# A nanobody against a bacterial UPF0033 domain-containing protein

A glutamate projects from a helix of this bacterial UPF0033 domain-containing protein, offering a negative charge beside a loop that carries a glycine and a phenylalanine. Helix and loop together form the site for a nanobody.

Target sequence: MPDQRMIDARGAFCPQPLDELVAAISHADIGDVFEVLSSDKGATNDIPTWARKCGHELLGMEEVRGYWSIRVRKSK

Starting nanobody: QVQLVETGGGLVQPGGSLRLSCTASGFTVEDRTMTWYRQAPGKQRELVAVIYAGDGLTNYTDSVRGRFTISRDNTKNMVYLQMNSLKPEDTAVYYCNVRGYNSWGQGTQVTVSS

Co-folded model of the target and the binder:
């Protein structure tokens, strides 16, 4: 089964949540899933935009009390 | 008052090693996620390494993975970046930062050159 990993970037300011995702996903296997937690709303634009550009899959984005949970699957 | 002071930079030859230190005050390093970023002339600041609050999980940008190690010493309230197998492309000003603060110190210059 593909691995699922959590990246807790709450308290970080953009572009840091994306930076941490990029670092984690570069050594991941295709099919691995990352959940990024962010309190900076900018990540809700940065991460989907970057994922689309790089050919990764945005699995979902949920607003939770005080932060966003953004899930991305490595597709390439 | 939160303060972060980077030290340990210098001039080294390719293949050499340096250990950068980040002295923290105003908070406990174990309680906060800490990062190292670097900025080369004419380039944007980029993530180098992160150590997460509590459990101390780490991650690294791809270009330094296997060569650099981020760590912390909770008794001295310091964060380190051990840099091995240094390359000319590692030349930059290195900054430490703490989760929740959107400001940068002066950093410490690392120059890798023959």
């Amino acid at each position: 089964m593909p691995d699922q990993r959590m990246i807790d970037a709450r308290g970080a300011f953009c572009p840091q949540p994306l930076d941490e995702l990029v670092a984690a996903i570069s050594h991941a296997d295709i099919g691995d899933v990352f959940e990024v937690l962010s309190s900076d709303k900018g990540a809700t634009n940065d991460i989907p935009t970057w994922a689309r550009k790089c050919g990764h899959e945005l699995l979902g984005m949920e607003e939770v009390r005080g932060y966003w949970s953004i899930r991305v699957r490595k597709s390439k | 008052q939160v303060q972060l002071v980077e030290t340990g930079g210098g001039l080294v030859q390719p293949g050499g090693s340096l250990r950068l230190s980040c002295t923290a005050s105003g908070f406990t390093v174990e309680d906060r996620t800490m990062t190292w970023y670097r900025q080369a002339p004419g380039k944007q600041r980029e993530l180098v390494a992160v150590i997460y609050a509590g459990d101390g999980l780490t991650n690294y940008t791809d270009s330094v993975r296997g060569r650099f190690t981020i760590s912390r010493d909770n008794t001295k309230n310091m964060v380190y970046l051990q840099m091995n197998s240094l390359k000319p492309e590692d030349t930059a000003v290195y900054y430490c930062n703490v989760r929740g603060y959107n400001s940068w110190g002066q950093g410490t210059q690392v120059t890798v050159s023959s």

All structures and binding effects here come from computation, with no laboratory measurement behind them. Numbering runs sequentially along each chain, without an antibody scheme.

The nanobody's framework and CDR2 loop face the target's helix, from Gln16 through Glu20 to His27, while CDR3 follows the target from Asp8 to Phe13. Each design mutates the template, the best sequence so far, and is compared with it.

## Design 1: Y52F+N102S

The binder's Tyr52, in CDR2, rests against the target's Glu20 and hydrogen-bonds to it, while Asn102, in CDR3, lies on the target's Phe13. The double mutant is a far poorer predicted binder, with no reliable pose. Phenylalanine lacks the hydroxyl that Glu20 accepts a bond from, a plausible cause, though Ser102 may contribute.

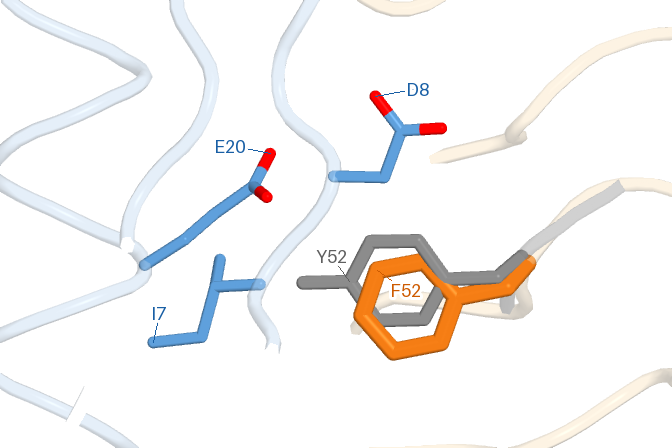
Y52F overlaid on the template's pose, with the old side chain gray, the new one orange, and target Ile7, Asp8 and Glu20 blue. Here and below, any dashes link polar atoms that lie close in one sampled model; a bond that most other predictions lack is treated as absent in the text.

## Design 2: Y52N

Here Tyr52, the partner of Glu20, changes alone. The design ranks much lower and cannot be placed with confidence. Asparagine can donate hydrogen bonds, but probably lacks the reach and bulk to stand in for tyrosine.

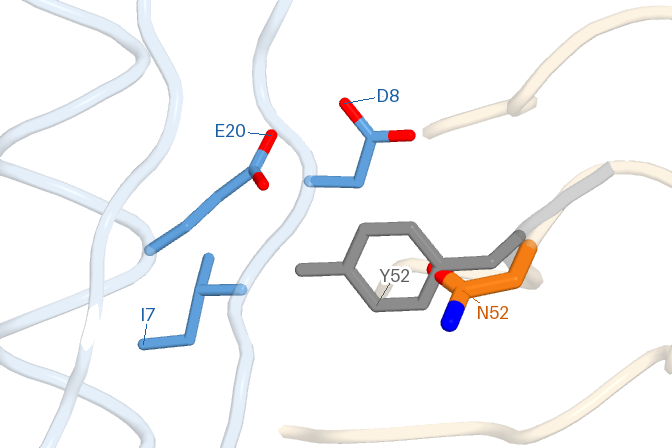
Y52N overlaid on the template's pose, near target Ile7, Asp8 and Glu20.

## Design 3: V50M+G100V

Val50, in CDR2, grazes Glu20, and Gly100, in CDR3, forms a backbone-to-backbone hydrogen bond with the target's Gly11. The pair is computed to be strongly unfavorable, leaving the pose uncertain. A long methionine might crowd Glu20, or valine's branching near the backbone might disturb the Gly11 bond.

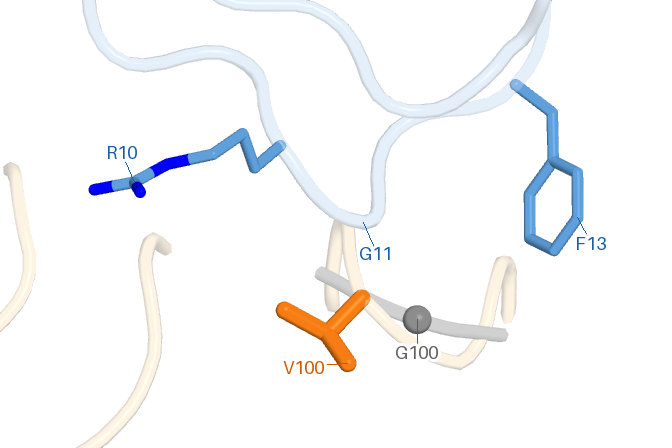
G100V overlaid on the template's pose, near target Arg10, Gly11 and Phe13.

## Design 4: G100S+Y101H

The binder's Gly100 pairs with Gly11, and its neighbor Tyr101 only brushes Phe13. Replacing both is predicted to be very harmful. No dependable pose emerges, and the old contacts do not reveal which mutation matters.

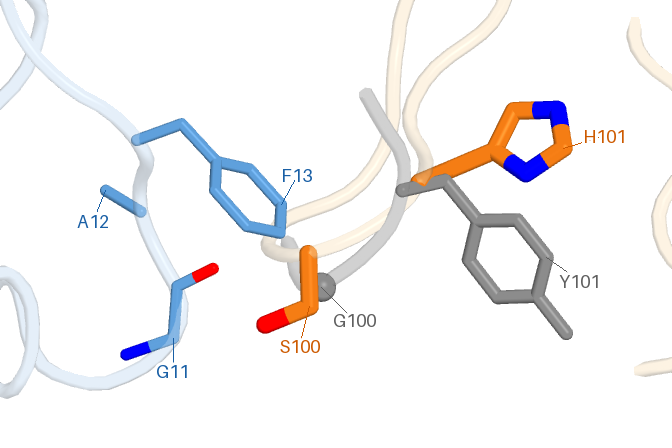
G100S+Y101H overlaid on the template's pose, near target Gly11, Ala12 and Phe13.

## Design 5: R99P+N102R

Arg99, in CDR3, forms a salt bridge with Glu20, hydrogen-bonds to the backbone of Asp8 and lies along the target loop from Ala9 to Ala12. Asn102 contacts Phe13. This design underperforms severely in silico, without a settled pose. Proline has neither arginine's charge nor its hydrogen-bond donors, making it the likelier culprit.

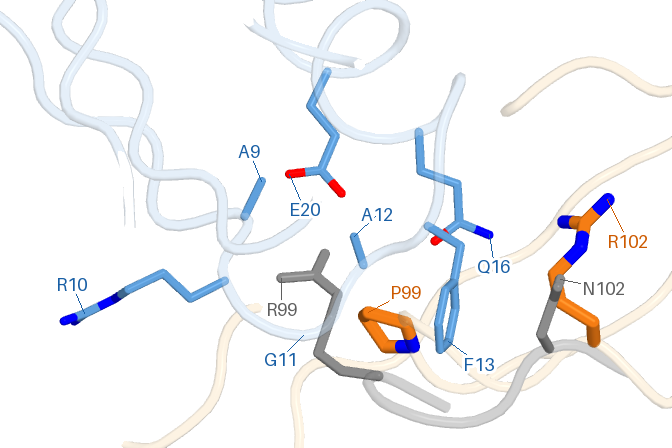
R99P+N102R overlaid on the template's pose, near target Ala9 to Phe13, Gln16 and Glu20.

## Design 6: Y101H+N102T

Both old residues face Phe13, Tyr101 lightly and Asn102 more closely. The result ranks far lower, and its placement is unresolved. His101 also appears in design 4, which casts suspicion on it without isolating its effect.

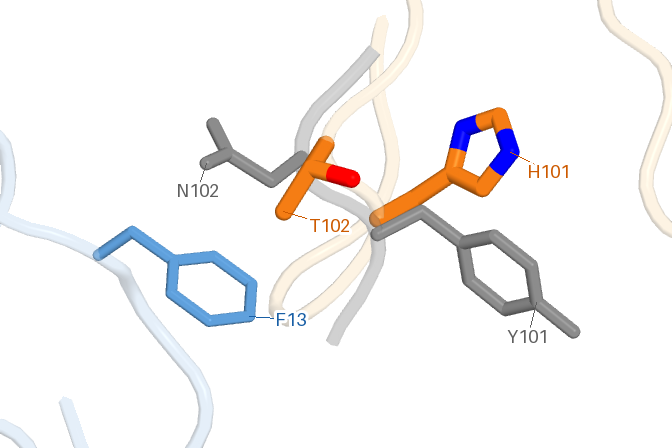
Y101H+N102T overlaid on the template's pose, beside target Phe13.

## Design 7: Y52A+Y101N

Two binder tyrosines are exchanged, one bonded to Glu20 and one skimming Phe13. Predicted binding is much poorer, and no convincing complex forms. Alanine cannot supply the bond to Glu20, which may be explanation enough.

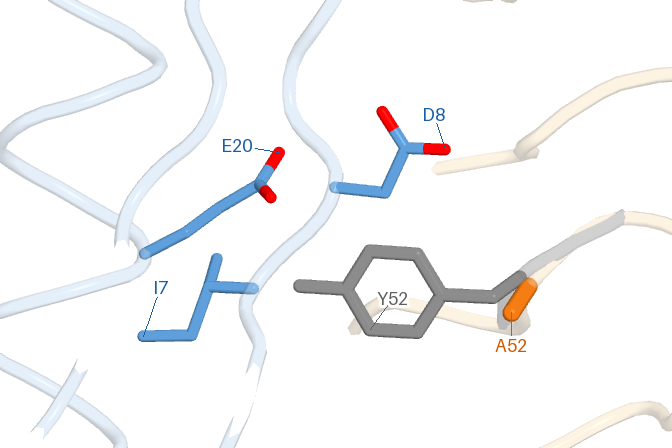
Y52A overlaid on the template's pose, near target Ile7, Asp8 and Glu20.

## Design 8: Y101S+N102R

Tyr101 again gives up its marginal contact with Phe13, and Asn102 its closer one. This design is a better predicted binder and becomes the template. Ser101 still brushes Phe13, and Arg102 lies against it. Arginine's flat, charged tip suits an aromatic ring, but the contacts are essentially unchanged and neither mutation can claim the gain alone.

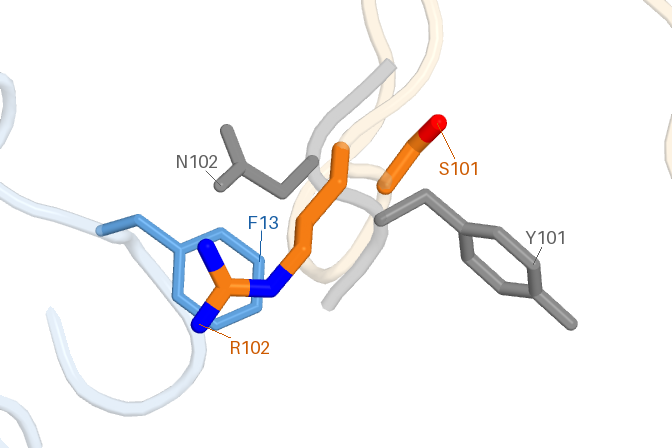
Y101S+N102R beside target Phe13.

## Design 9: N97K+R102I

Asn97, in CDR3, just reaches the target's Gln16, while Arg102 covers Phe13. The combination is computed to be highly unfavorable. The pose shifts: Lys97 finds no lasting partner, Ile102 keeps contact with Phe13, and framework Tyr37 settles against Gln16. Lysine may fit poorly here, or nonpolar contact alone may not replace arginine.

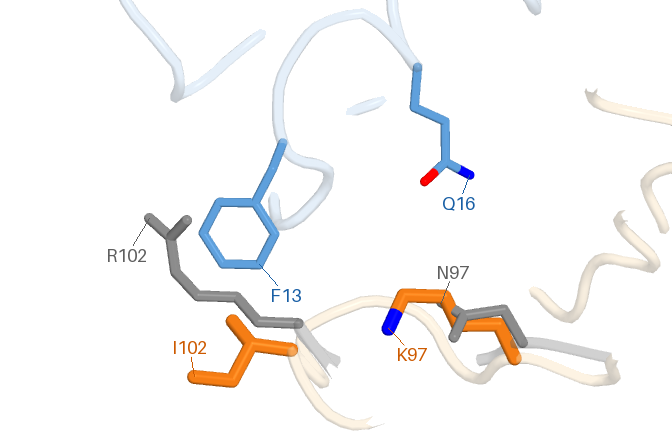
N97K+R102I near target Phe13 and Gln16.

## Design 10: N59L+G100S

Asn59, in CDR2, touches the target's Ala24, and Gly100 holds the backbone bond to Gly11. The design outperforms the template in silico, and both mutations are carried forward. Leu59 spreads across Glu20, Ala23 and Ala24, Ser100 preserves the backbone bond, and the binder's Tyr37 and Val50 close onto Gln16 and Glu20, respectively. Leucine plausibly suits the alanines' methyl groups, although its share is not isolated. Serine is evidently acceptable in this setting, adding to the suspicion of His101 in design 4.

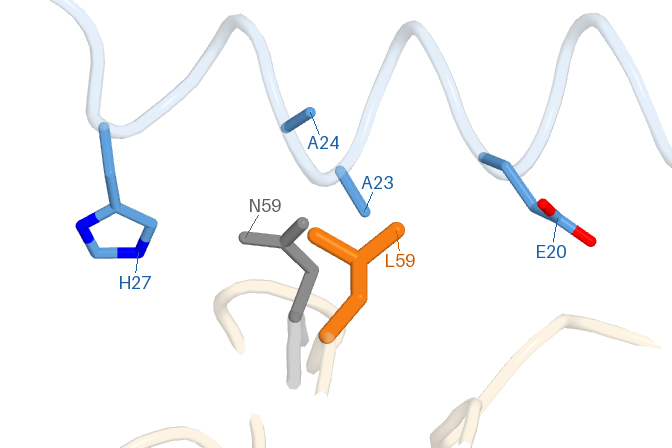
N59L near target Glu20, Ala23, Ala24 and His27.

## Design 11: L59V

The binder's Leu59, spanning Glu20, Ala23 and Ala24, is shortened by one carbon. The design ranks lower. Val59 retains the alanines but loses Glu20, suggesting that length matters here as well as nonpolar character.

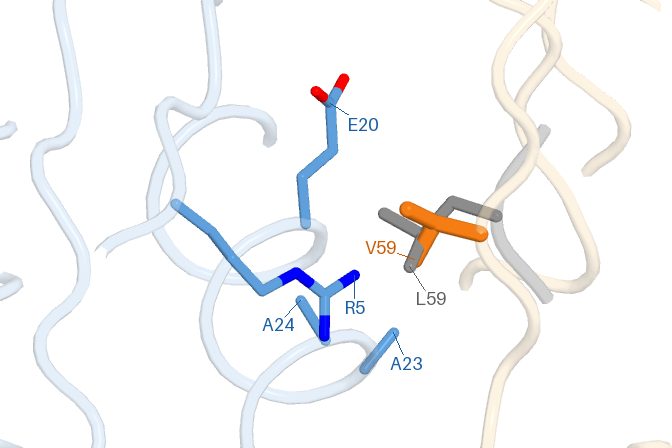
L59V near target Arg5, Glu20, Ala23 and Ala24.

## Design 12: Y52I

Tyr52 still hydrogen-bonds to Glu20 in this template. Isoleucine in its place is predicted to be very harmful, and the pose becomes unreliable. Every replacement tried here is consistent with a need for a long side chain ending in a hydrogen-bond donor.

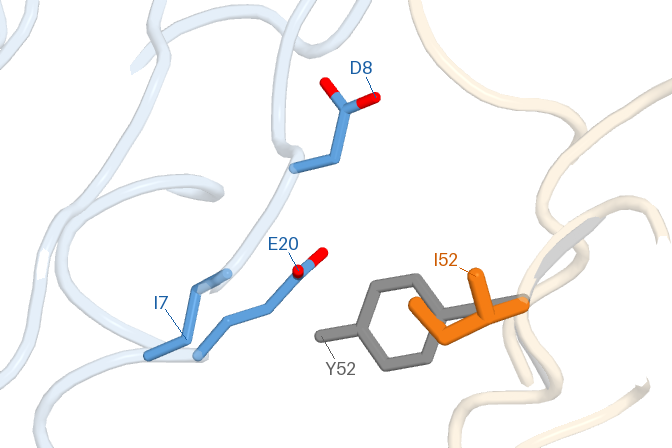
Y52I overlaid on the template's pose, near target Ile7, Asp8 and Glu20.

## Design 13: N97S+R102N

Asn97 grazes Gln16, and Arg102, on Phe13, reverts to its starting identity. The outcome is a much poorer predicted binder. Ser97 has no stable target contact, while Asn102 stays on Phe13. The binder's Thr35 gains a hydrogen bond to Gln16, and Arg99 gains contact with Arg10. As in design 9, the loss could stem from either position, and the contacts explain little.

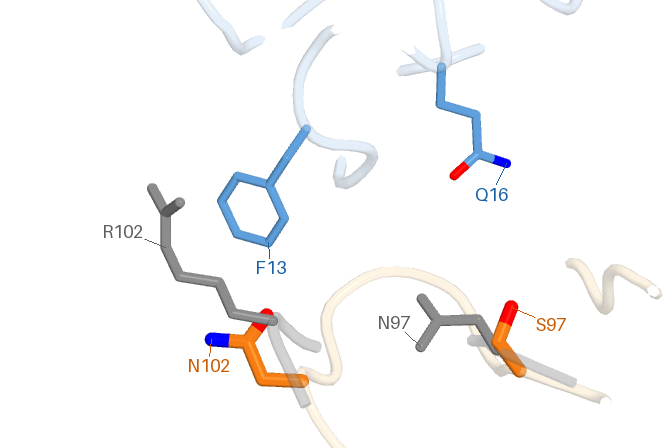
N97S+R102N near target Phe13 and Gln16.

## Design 14: R99M

The binder's Arg99 links Glu20 to the Asp8 backbone while lining Ala9, Gly11 and Ala12. With methionine there, the design ranks far lower and has no trustworthy pose. Methionine is also long and flexible, so the missing charge and hydrogen-bond donors are the probable cause.

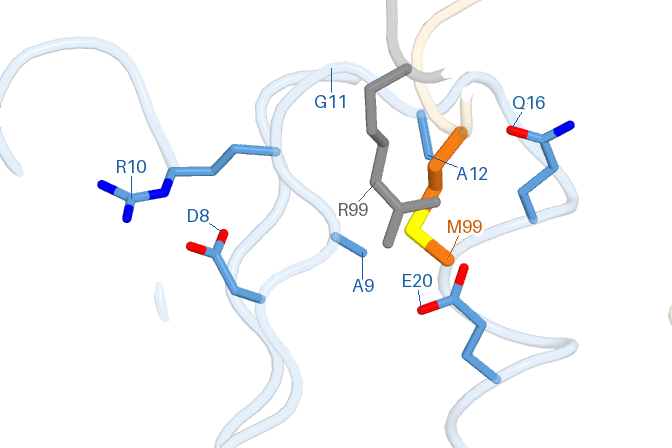
R99M overlaid on the template's pose, near target Asp8 to Ala12, Gln16 and Glu20.

## Design 15: V50S

Val50 now sits against Glu20. Its exchange for serine is computed to be unfavorable. Ser50 hardly reaches the glutamate, and new hydrogen bonds from the binder's Thr35 to Gln16 and its Tyr60 backbone to His27 do not compensate. Valine likely provides useful nonpolar cover for the glutamate's stem.

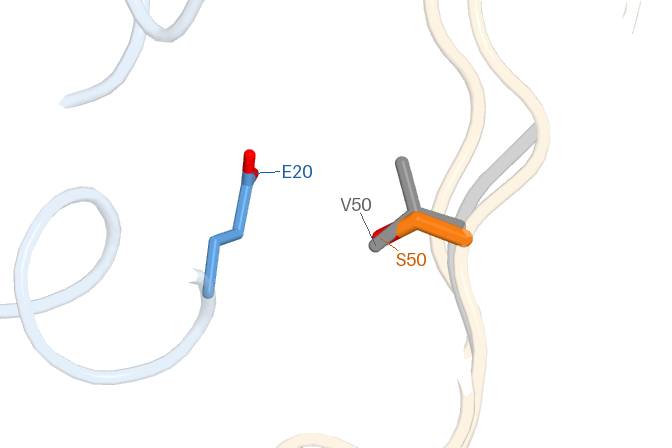
V50S beside target Glu20.

## Design 16: S100W

The binder's Ser100 engages the target through its backbone bond with Gly11. Tryptophan is predicted to be helpful, and this design becomes the template. Trp100 keeps the bond and adds contact with the target's Arg10, Gly11 and Ser39. Its broad ring probably covers surface that serine leaves open. Bulk alone is therefore an unlikely explanation for design 3.

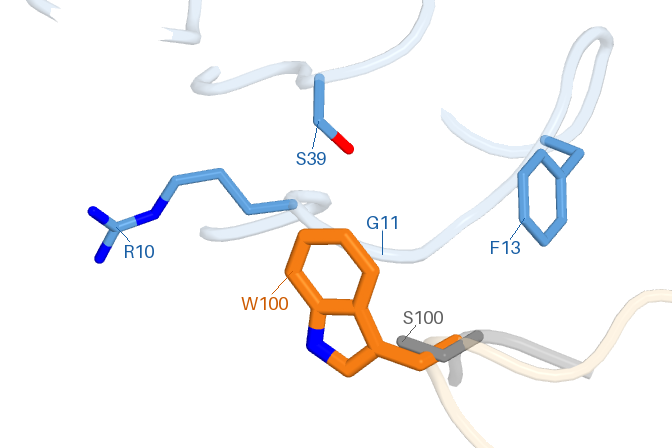
S100W near target Arg10, Gly11, Phe13 and Ser39.

## Design 17: V50S+R99I

Val50 leans on Glu20, and Arg99 pairs with its charge while bonding to the Asp8 backbone. The double mutant underperforms heavily in silico, with no credible pose. V50S alone costs less on the previous template, so the uncharged Ile99 likely accounts for much of the drop.

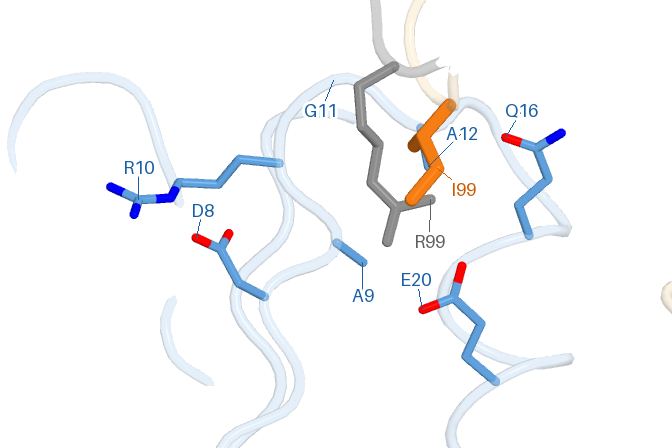
R99I overlaid on the template's pose, near target Asp8 to Ala12, Gln16 and Glu20.

## Design 18: R99D+R102F

Arg99 bridges Glu20 and the target loop, and Arg102 rests on Phe13. Replacing both gives a far poorer predicted binder whose position is undetermined. Aspartate would bring a negative charge toward Glu20 and forfeit the salt bridge, obscuring whatever Phe102 does.

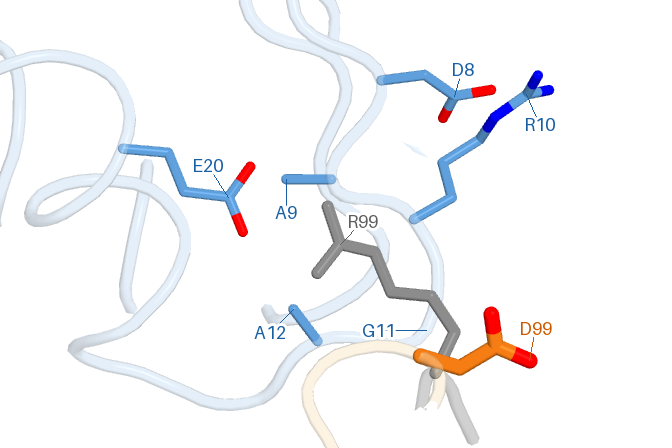
R99D overlaid on the template's pose, near target Asp8 to Ala12 and Glu20.

## The final design

Design 16 is the best overall. It carries N59L+G100W+Y101S+N102R, ranks far higher than the starting nanobody and has a confidently predicted interface.

Final sequence: QVQLVETGGGLVQPGGSLRLSCTASGFTVEDRTMTWYRQAPGKQRELVAVIYAGDGLTLYTDSVRGRFTISRDNTKNMVYLQMNSLKPEDTAVYYCNVRWSRSWGQGTQVTVSS

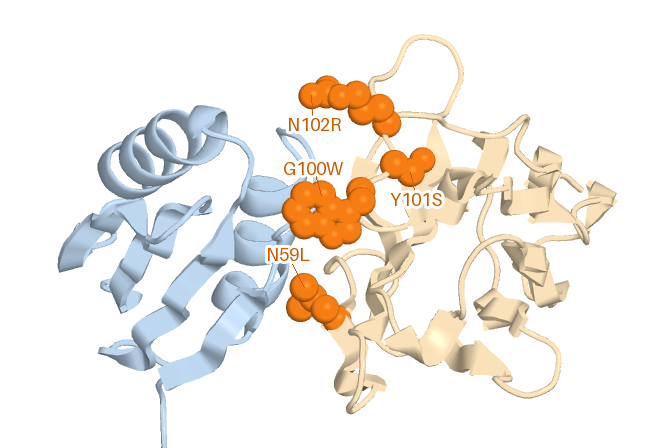
The final complex, with the target pale blue, the binder pale orange and the side chains that differ from the start as orange spheres.

## What the target wants from a binder

The predictions favor surrounding the target's Glu20 with a salt bridge from Arg99, a hydrogen bond from Tyr52 and nonpolar contact from Val50 and Leu59. Leucine at 59 also covers Ala23 and Ala24.

Along the target loop, they favor a large aromatic residue at binder position 100 that preserves the backbone bond to Gly11. Beside Phe13, the preferred pair is Ser101 with Arg102, though their separate contributions are unknown.

The framework completes the modelled interface: Tyr37 meets Gln16 and Asp19, Leu47 meets Asp19 and Glu20, Asp62 bonds to Ser26 and His27, and Arg65 bonds to His27. These positions remain untested by mutation.

Above all, the predictions argue against replacing Arg99 or Tyr52, and more mildly against shrinking Val50 or Leu59. Histidine at 101 and the loss of Asn97 or Arg102 also accompany large drops, but only in double mutants.